Side-chain substitutions in a nanobody against a bacterial pyridoxamine 5'-phosphate oxidase N-terminal domain-containing protein

The site on this bacterial pyridoxamine 5'-phosphate oxidase N-terminal domain-containing protein posed a problem of mixed chemistry. Acidic, basic and aromatic side chains lay close together on helices, a strand and a loop, so a binder had to cover nonpolar surface while compensating for the water it displaced from charged groups. All structures and outcomes described here came from computation, and no affinity was measured.

Target sequence: MVVLPEQVCKAWDNRKDAVVFSTADVNGVPNSIYVKSVSRYSESLIVIVDNYFHKTRKNILAGGKASILFITNEGKSYQLKGSVRYLQSGEIYDDMKRWNPSRHPGHAAACLEVEEVYSGSERIA

Starting nanobody sequence: EVQLLESGGGLVQPGGSLRLSCAASGFTFSYYAMSWVRQAPGKGPEWVSGIRAEHGITYYADSVKGRFTISRDNSKNTLYLQMNSLRAEDTAVYYCARDFRRSFSSPLYYSYRGQGTLVTVSS

Predicted structure:
Amino acid sequence: MVVLPEQVCKAWDNRKDAVVFSTADVNGVPNSIYVKSVSRYSESLIVIVDNYFHKTRKNILAGGKASILFITNEGKSYQLKGSVRYLQSGEIYDDMKRWNPSRHPGHAAACLEVEEVYSGSERIA
Amino acid sequence: EVQLLESGGGLVQPGGSLRLSCAASGFTFSYYAMSWVRQAPGKGPEWVSGIRAEHGITYYADSVKGRFTISRDNSKNTLYLQMNSLRAEDTAVYYCARDFRRSFSSPLYYSYRGQGTLVTVSS
Repeated sequence: MVVLPEQVCKAWDNRKDAVVFSTADVNGVPNSIYVKSVSRYSESLIVIVDNYFHKTRKNILAGGKASILFITNEGKSYQLKGSVRYLQSGEIYDDMKRWNPSRHPGHAAACLEVEEVYSGSERIA
Repeated sequence: EVQLLESGGGLVQPGGSLRLSCAASGFTFSYYAMSWVRQAPGKGPEWVSGIRAEHGITYYADSVKGRFTISRDNSKNTLYLQMNSLRAEDTAVYYCARDFRRSFSSPLYYSYRGQGTLVTVSS
């Protein structure tokens, strides 16, 4: 698990729109979704809210790595890769329920534990 | 170099109030979760309160809930702790810390802290 560089924290705060959250099944088949309900929970943890997951939920529960890809308003792209925990209770889940819009179900907090950080194609952490 | 400088401590009667400040420099304050940690004489460090970088959600140890309020002013690079209804058991050196923990319920772990400011609560 790595600490997000300040460059990435700045970029995260300047996200253009939704992030792309990508997972893979046991055979390596990827599934990607757009997500707006995201938060940087700590220096190395990103929470993605399961409001309407389907294949993504199945992939998370089967294990495996995942990524978040986002773009800044200036057109710079960043990718965060790591492992995912699927949390339906506890501090991180309760925290998510405090900021996820109440109109959304908030079934779980998918917590990405960041292991690798990329700026474009270059690994920076 | 990360620098954290606490101030606002002093002697206060039980039931009284104090406001602690922590001036931060050497890093982009707004990117980091911050905590207050205290250490009473002869005791180990005790986490008191924390505040997230994103959304500004606050957390409190059970021993201080309802009495203490953590806040931050990112424009001034300053963390605050408003302490009300002080008790003798609140006597401690209070430290401002950059909190590295995955969650505030995890075992205490932080990467930087200041020199501390002493709060003494006595009659």

Residues were numbered sequentially along each chain, not by an antibody scheme. In the starting model, the binder's CDR1 lay against target E6, C9 and K10, CDR2 spanned target S39 to Y41 and the helix bearing D95, R98 and W99, and CDR3 reached target E43 and E91. Each mutant was made from the best design so far, called the parent, and compared with it.

1. In terms of predicted binding, R52->K, I57->V, S103->N and F104->I together were a large step backward from the parent. Binder R52 had formed a salt bridge with target D95 and hydrogen bonds to target S39 and the backbone of R40 and Y41. The mutant could not be placed reliably. Lysine would struggle to replace the several donors of a guanidinium group, although the loss could not be assigned to one substitution.

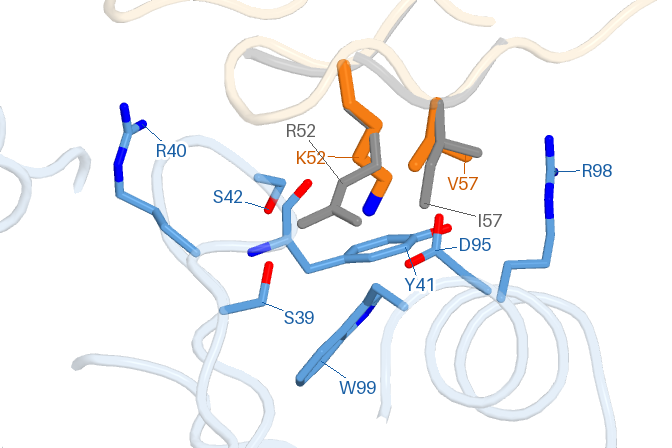
R52->K and I57->V are overlaid on the parent's pose near target S39, R40, Y41, D95 and W99, with old side chains gray, new ones orange and target residues blue. Here and below, any dashes link polar atoms that lie close in one sampled model; the text goes by what most predictions agree on, which may be fewer bonds.

2. When D99->G was introduced, the model showed looser binding. Binder D99, in CDR3, had only grazed target E43, and the mutant's placement was uncertain. So slight a contact did not explain the loss, which may have reflected altered loop conformation.

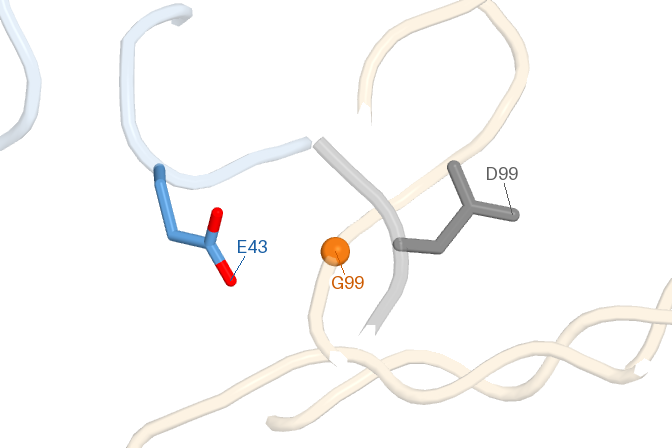
D99->G is shown beside target E43.

3. The effect of A53->Y on this binder was to lower predicted affinity. Binder A53, in CDR2, had just reached target R40, and no dependable binding geometry emerged for the mutant. The larger ring may have been hard to accommodate among this parent's side chains.

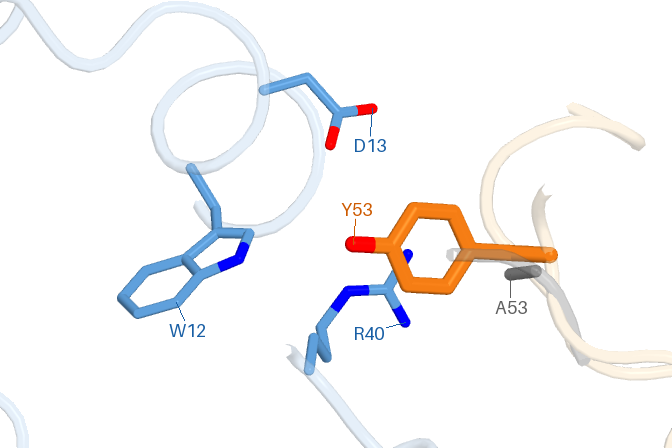
A53->Y is shown with target W12, D13 and R40.

4. For computed binding, the combination of R52->G, Y59->L, R101->K and S103->I was a major setback. Glycine removed the side chain linking binder position 52 to target S39 and D95, while leucine lacked the hydroxyl with which binder Y59 could bond to that same aspartate. The complex was poorly defined. Losing both partners of target D95 was a plausible cause, but was not tested separately.

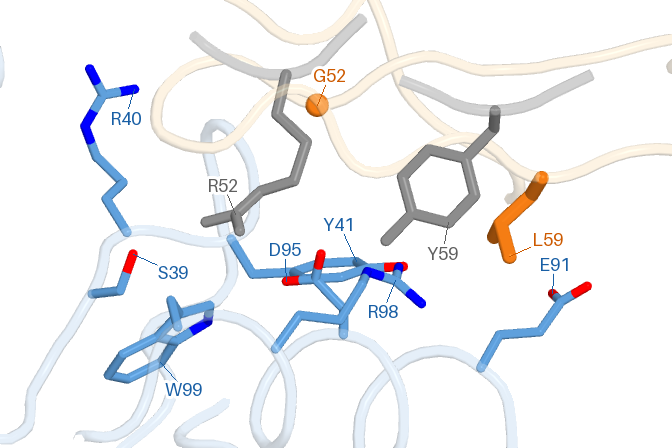
R52->G and Y59->L are shown with target S39, R40, Y41, E91 and D95.

5. With Y31->R, the prediction was much looser binding. Binder Y31 had rested against target E6, C9 and K10, with a backbone hydrogen bond to target R40. The mutant had no well-defined position. Arginine probably covered this helix less well than a ring did, and it would bring positive charge near target K10 and R40.

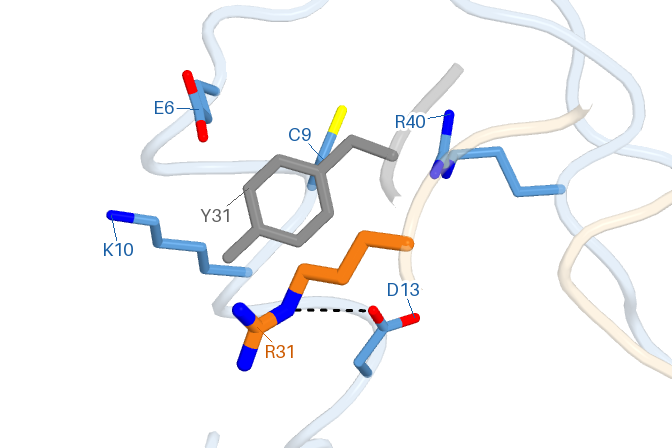
Y31->R is shown with target E6, C9, K10 and R40.

6. What E54->D did to this parent was to lower its modelled affinity sharply. Binder E54 had formed a salt bridge with target R15 and hydrogen bonds to target W12 and the R40 backbone. No reliable complex was obtained. Aspartate, one methylene shorter, presumably could not reach the same partners in this arrangement of CDR2.

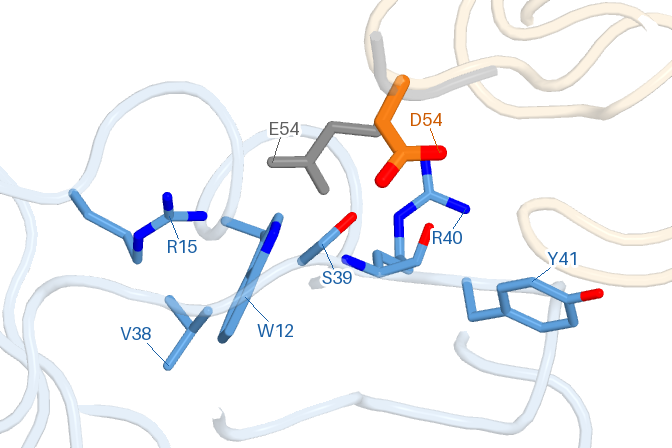
E54->D is overlaid on the parent's pose near target W12, R15, S39 and R40.

7. In predicted binding, Y31->E fell far behind the parent. The ring that had covered target E6, C9 and K10 was gone, and the docking was again uncertain. Since both charges had fared badly here, the likely requirement was a broad, neutral packing surface.

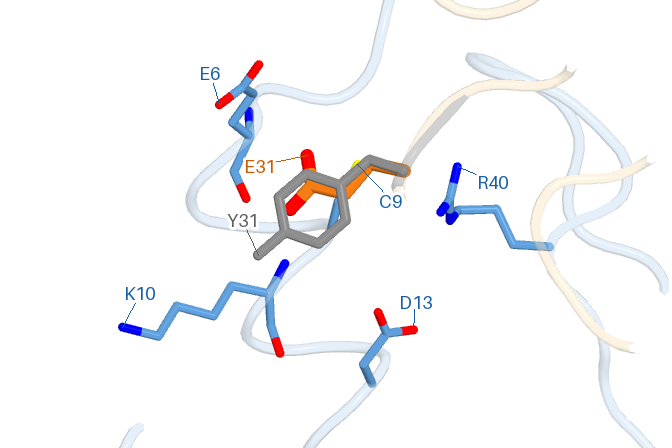
Y31->E is overlaid on the parent's pose near target E6, C9, K10 and D13.

8. Introducing I57->R gave much weaker computed binding. Binder I57 had lain against target D95, R98 and W99, whereas the mutant could not be positioned with confidence. Repulsion from target R98 and the loss of compact hydrophobic packing may have outweighed any attraction to target D95.

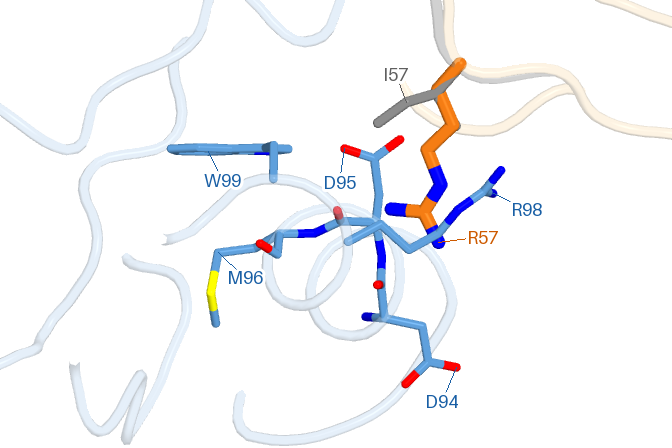
I57->R is overlaid on the parent's pose near target D95, R98 and W99.

9. The joint effect of A53->Y, I57->L, D99->G and R101->F was to raise predicted affinity, and all four were carried forward. Binder Y53 now leaned on target R40, and binder L57 contacted target R98 and W99 but not D95. Binder G99 and F101 made no persistent contact. Elsewhere, binder E54 exchanged its hydrogen bond to target W12 for one to S39, binder Y59 gained packing against target R98, and binder R52 lost its bond to the target Y41 backbone. Because A53->Y and D99->G had each been unfavorable alone, the substitutions may have depended on one another, and none could be credited individually.

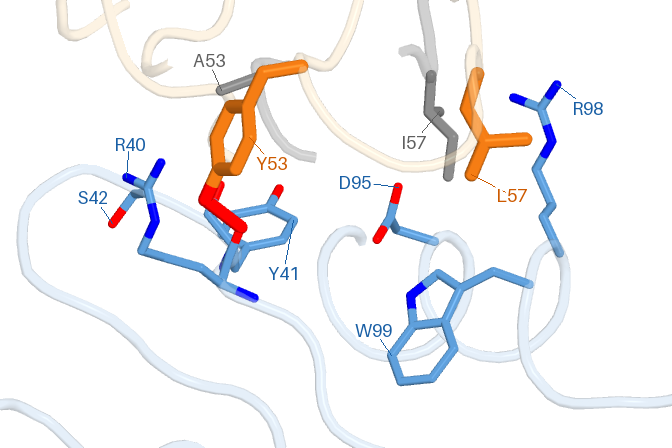
I57->L and A53->Y are shown with target R40, D95, R98 and W99.

10. In terms of modelled binding, Y32->F was a large step down from the new parent. The ring still met target E43, but its hydrogen bond to target E6 disappeared with the hydroxyl. Binder H55 also lost its bond to target S39, while binder Y31 gained contact with target D13. The hydroxyl therefore appeared to be an important anchor for CDR1.

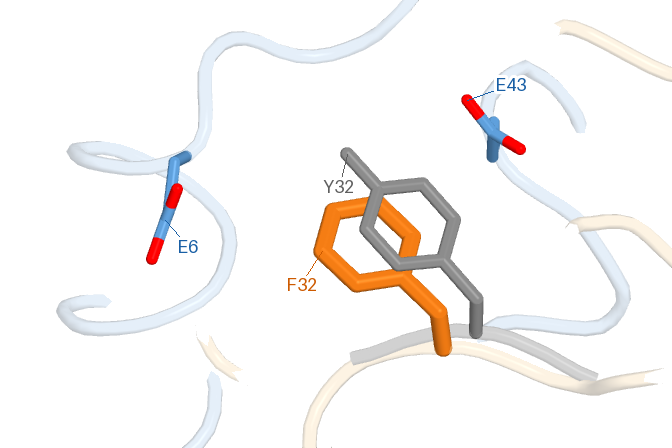
Y32->F is shown with target E6 and E43.

11. When Y59->D was introduced, far looser binding was predicted. Binder Y59 had hydrogen-bonded to target D95 and lain against both D95 and R98. The mutant gave no trustworthy arrangement, probably because aspartate removed the ring and offered a negative charge to an acidic partner.

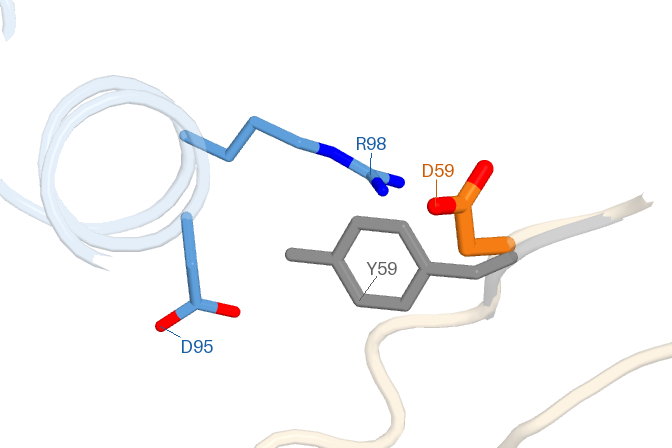
Y59->D is overlaid on the parent's pose near target D95 and R98.

12. The substitution F100->D lowered the computed affinity. In this parent, binder F100 had no consistent target contact, and the aspartate only brushed target Y41. These contacts left the result unexplained, although a new carboxylate near target E43 may have been unfavorable.

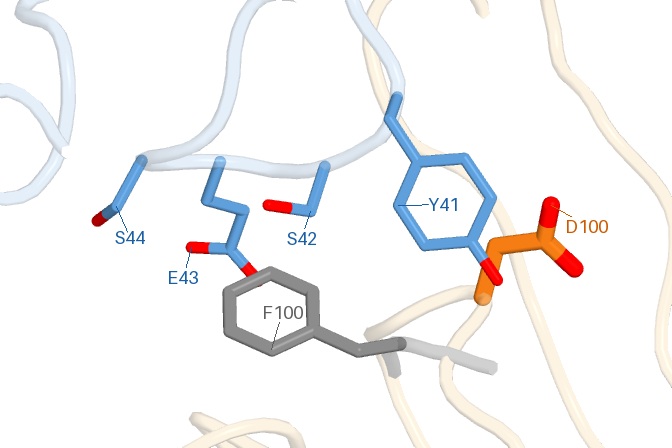
F100->D is shown with target Y41, S42, E43 and S44.

13. For predicted binding, T28->H, Y32->K, Y59->W and R98->H together were a severe setback. In the parent, binder T28 and Y32 had hydrogen-bonded to target E6, binder Y59 had bonded to target D95, and the binder's own R98 had formed a salt bridge with target E43. All these interactions were put at risk at once, and the mutant's binding mode was unresolved, so no single cause could be identified.

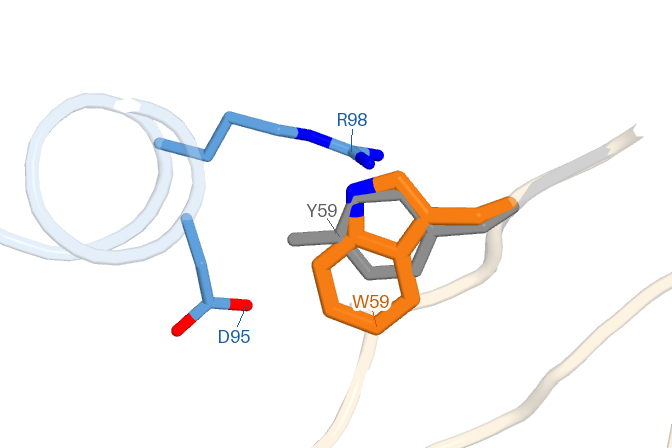
Y59->W is overlaid on the parent's pose near target D95 and R98.

14. When E54->D was introduced into the current parent, the model showed tighter binding, and the substitution was kept. Binder E54 no longer bonded to target W12 or R15, as it had in the starting design, and now sat near the like charge of target D13. Aspartate avoided that approach and kept the hydrogen bond to target S39, though not the one to the R40 backbone. Binder Y53 gained a bond to target S39 as binder H55 lost one. The contrast with mutant 6 suggested that glutamate's reach was useful only while it had favorable partners at its tip.

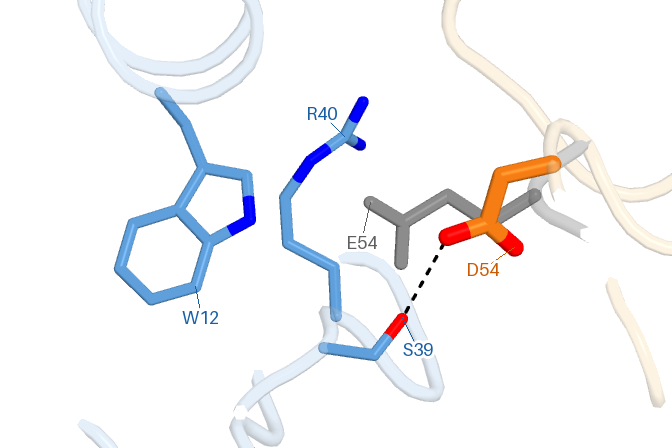
E54->D is shown with target W12, S39 and R40.

15. The effect of Y53->W was a steep fall in predicted affinity. Binder Y53 had lain against target R40 and hydrogen-bonded to target S39 and the R40 backbone. The mutant could not be docked convincingly. The indole, bulkier and lacking a hydroxyl, probably could not reproduce that geometry.

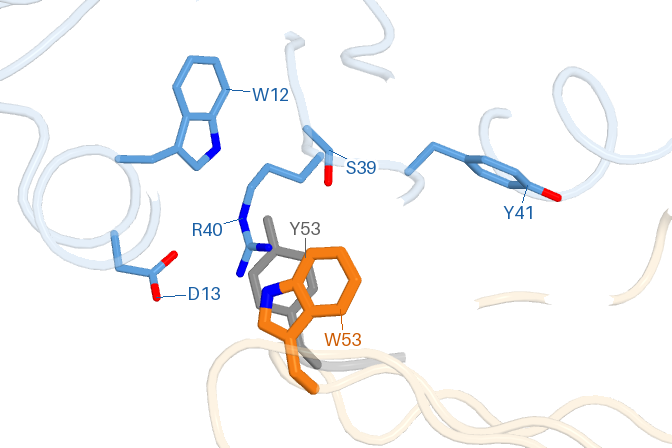
Y53->W is shown with target W12, D13, S39 and R40.

16. In terms of computed binding, L57->Y was a large step backward. Tyrosine retained the packing against target R98 and W99 and added a hydrogen bond to the target R98 backbone, but binder Y53 lost its bond to target S39. The larger ring may have displaced CDR2, although this exchange of bonds hardly accounted for the size of the loss.

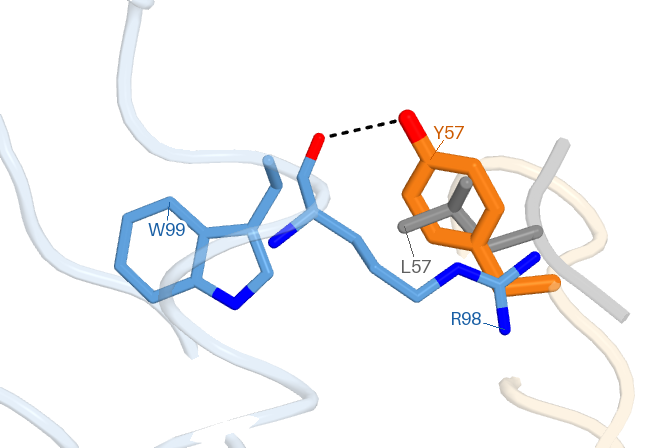
L57->Y is shown with target R98 and W99.

17. With F29->M, the prediction was tighter binding, and the substitution was retained. Neither side chain at this CDR1 position made lasting contact with the target. Binder Y53, however, gained a hydrogen bond to target W12 and packing against target W12 and D13. The benefit was presumably indirect, perhaps because the more flexible methionine let the neighboring loops settle differently.

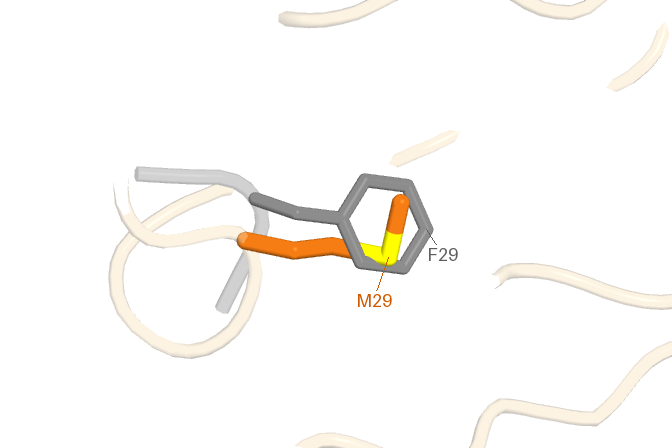
F29->M is shown with no target residue close enough to be drawn.

The best design overall was mutant 17, which carried F29->M, A53->Y, E54->D, I57->L, D99->G and R101->F. Its predicted binding was far better than that of the starting nanobody, and its interface was modelled with confidence.

Final nanobody sequence: EVQLLESGGGLVQPGGSLRLSCAASGFTMSYYAMSWVRQAPGKGPEWVSGIRYDHGLTYYADSVKGRFTISRDNSKNTLYLQMNSLRAEDTAVYYCARGFFRSFSSPLYYSYRGQGTLVTVSS

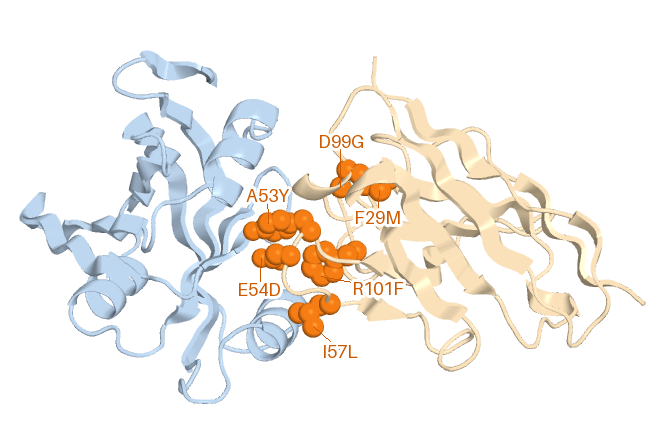
The final complex is shown with the target pale blue, the binder pale orange and the side chains that differ from the start as orange spheres.

Taken together, the predictions favored an interface carried mainly by CDR1 and CDR2. In CDR1, they favored hydroxyl groups at binder T28 and Y32 to engage target E6, and a neutral aromatic ring at binder position 31 to cover the same helix. In CDR2, binder R52 linked target S39 and R40 to D95, and binder Y59 gave that aspartate a second partner, although R52 was never varied alone. A medium-sized aliphatic residue at binder position 57 suited target R98 and W99. Tyrosine at binder position 53 and a short acid at 54 suited the region around target W12, S39 and R40, but only alongside other substitutions. In the final model, CDR3 added salt bridges from binder R98 and R102 to target E43 and E91, respectively, and binder F101 had come to rest on target Y41 and D95.

The predictions argued against either charge at binder position 31, loss of the hydroxyl at 32, tryptophan at 53, arginine or tyrosine at 57, and aspartate at 59 or 100. They also favored retesting a rejected substitution once its neighbors had changed, and considering residues that lay behind the contact surface.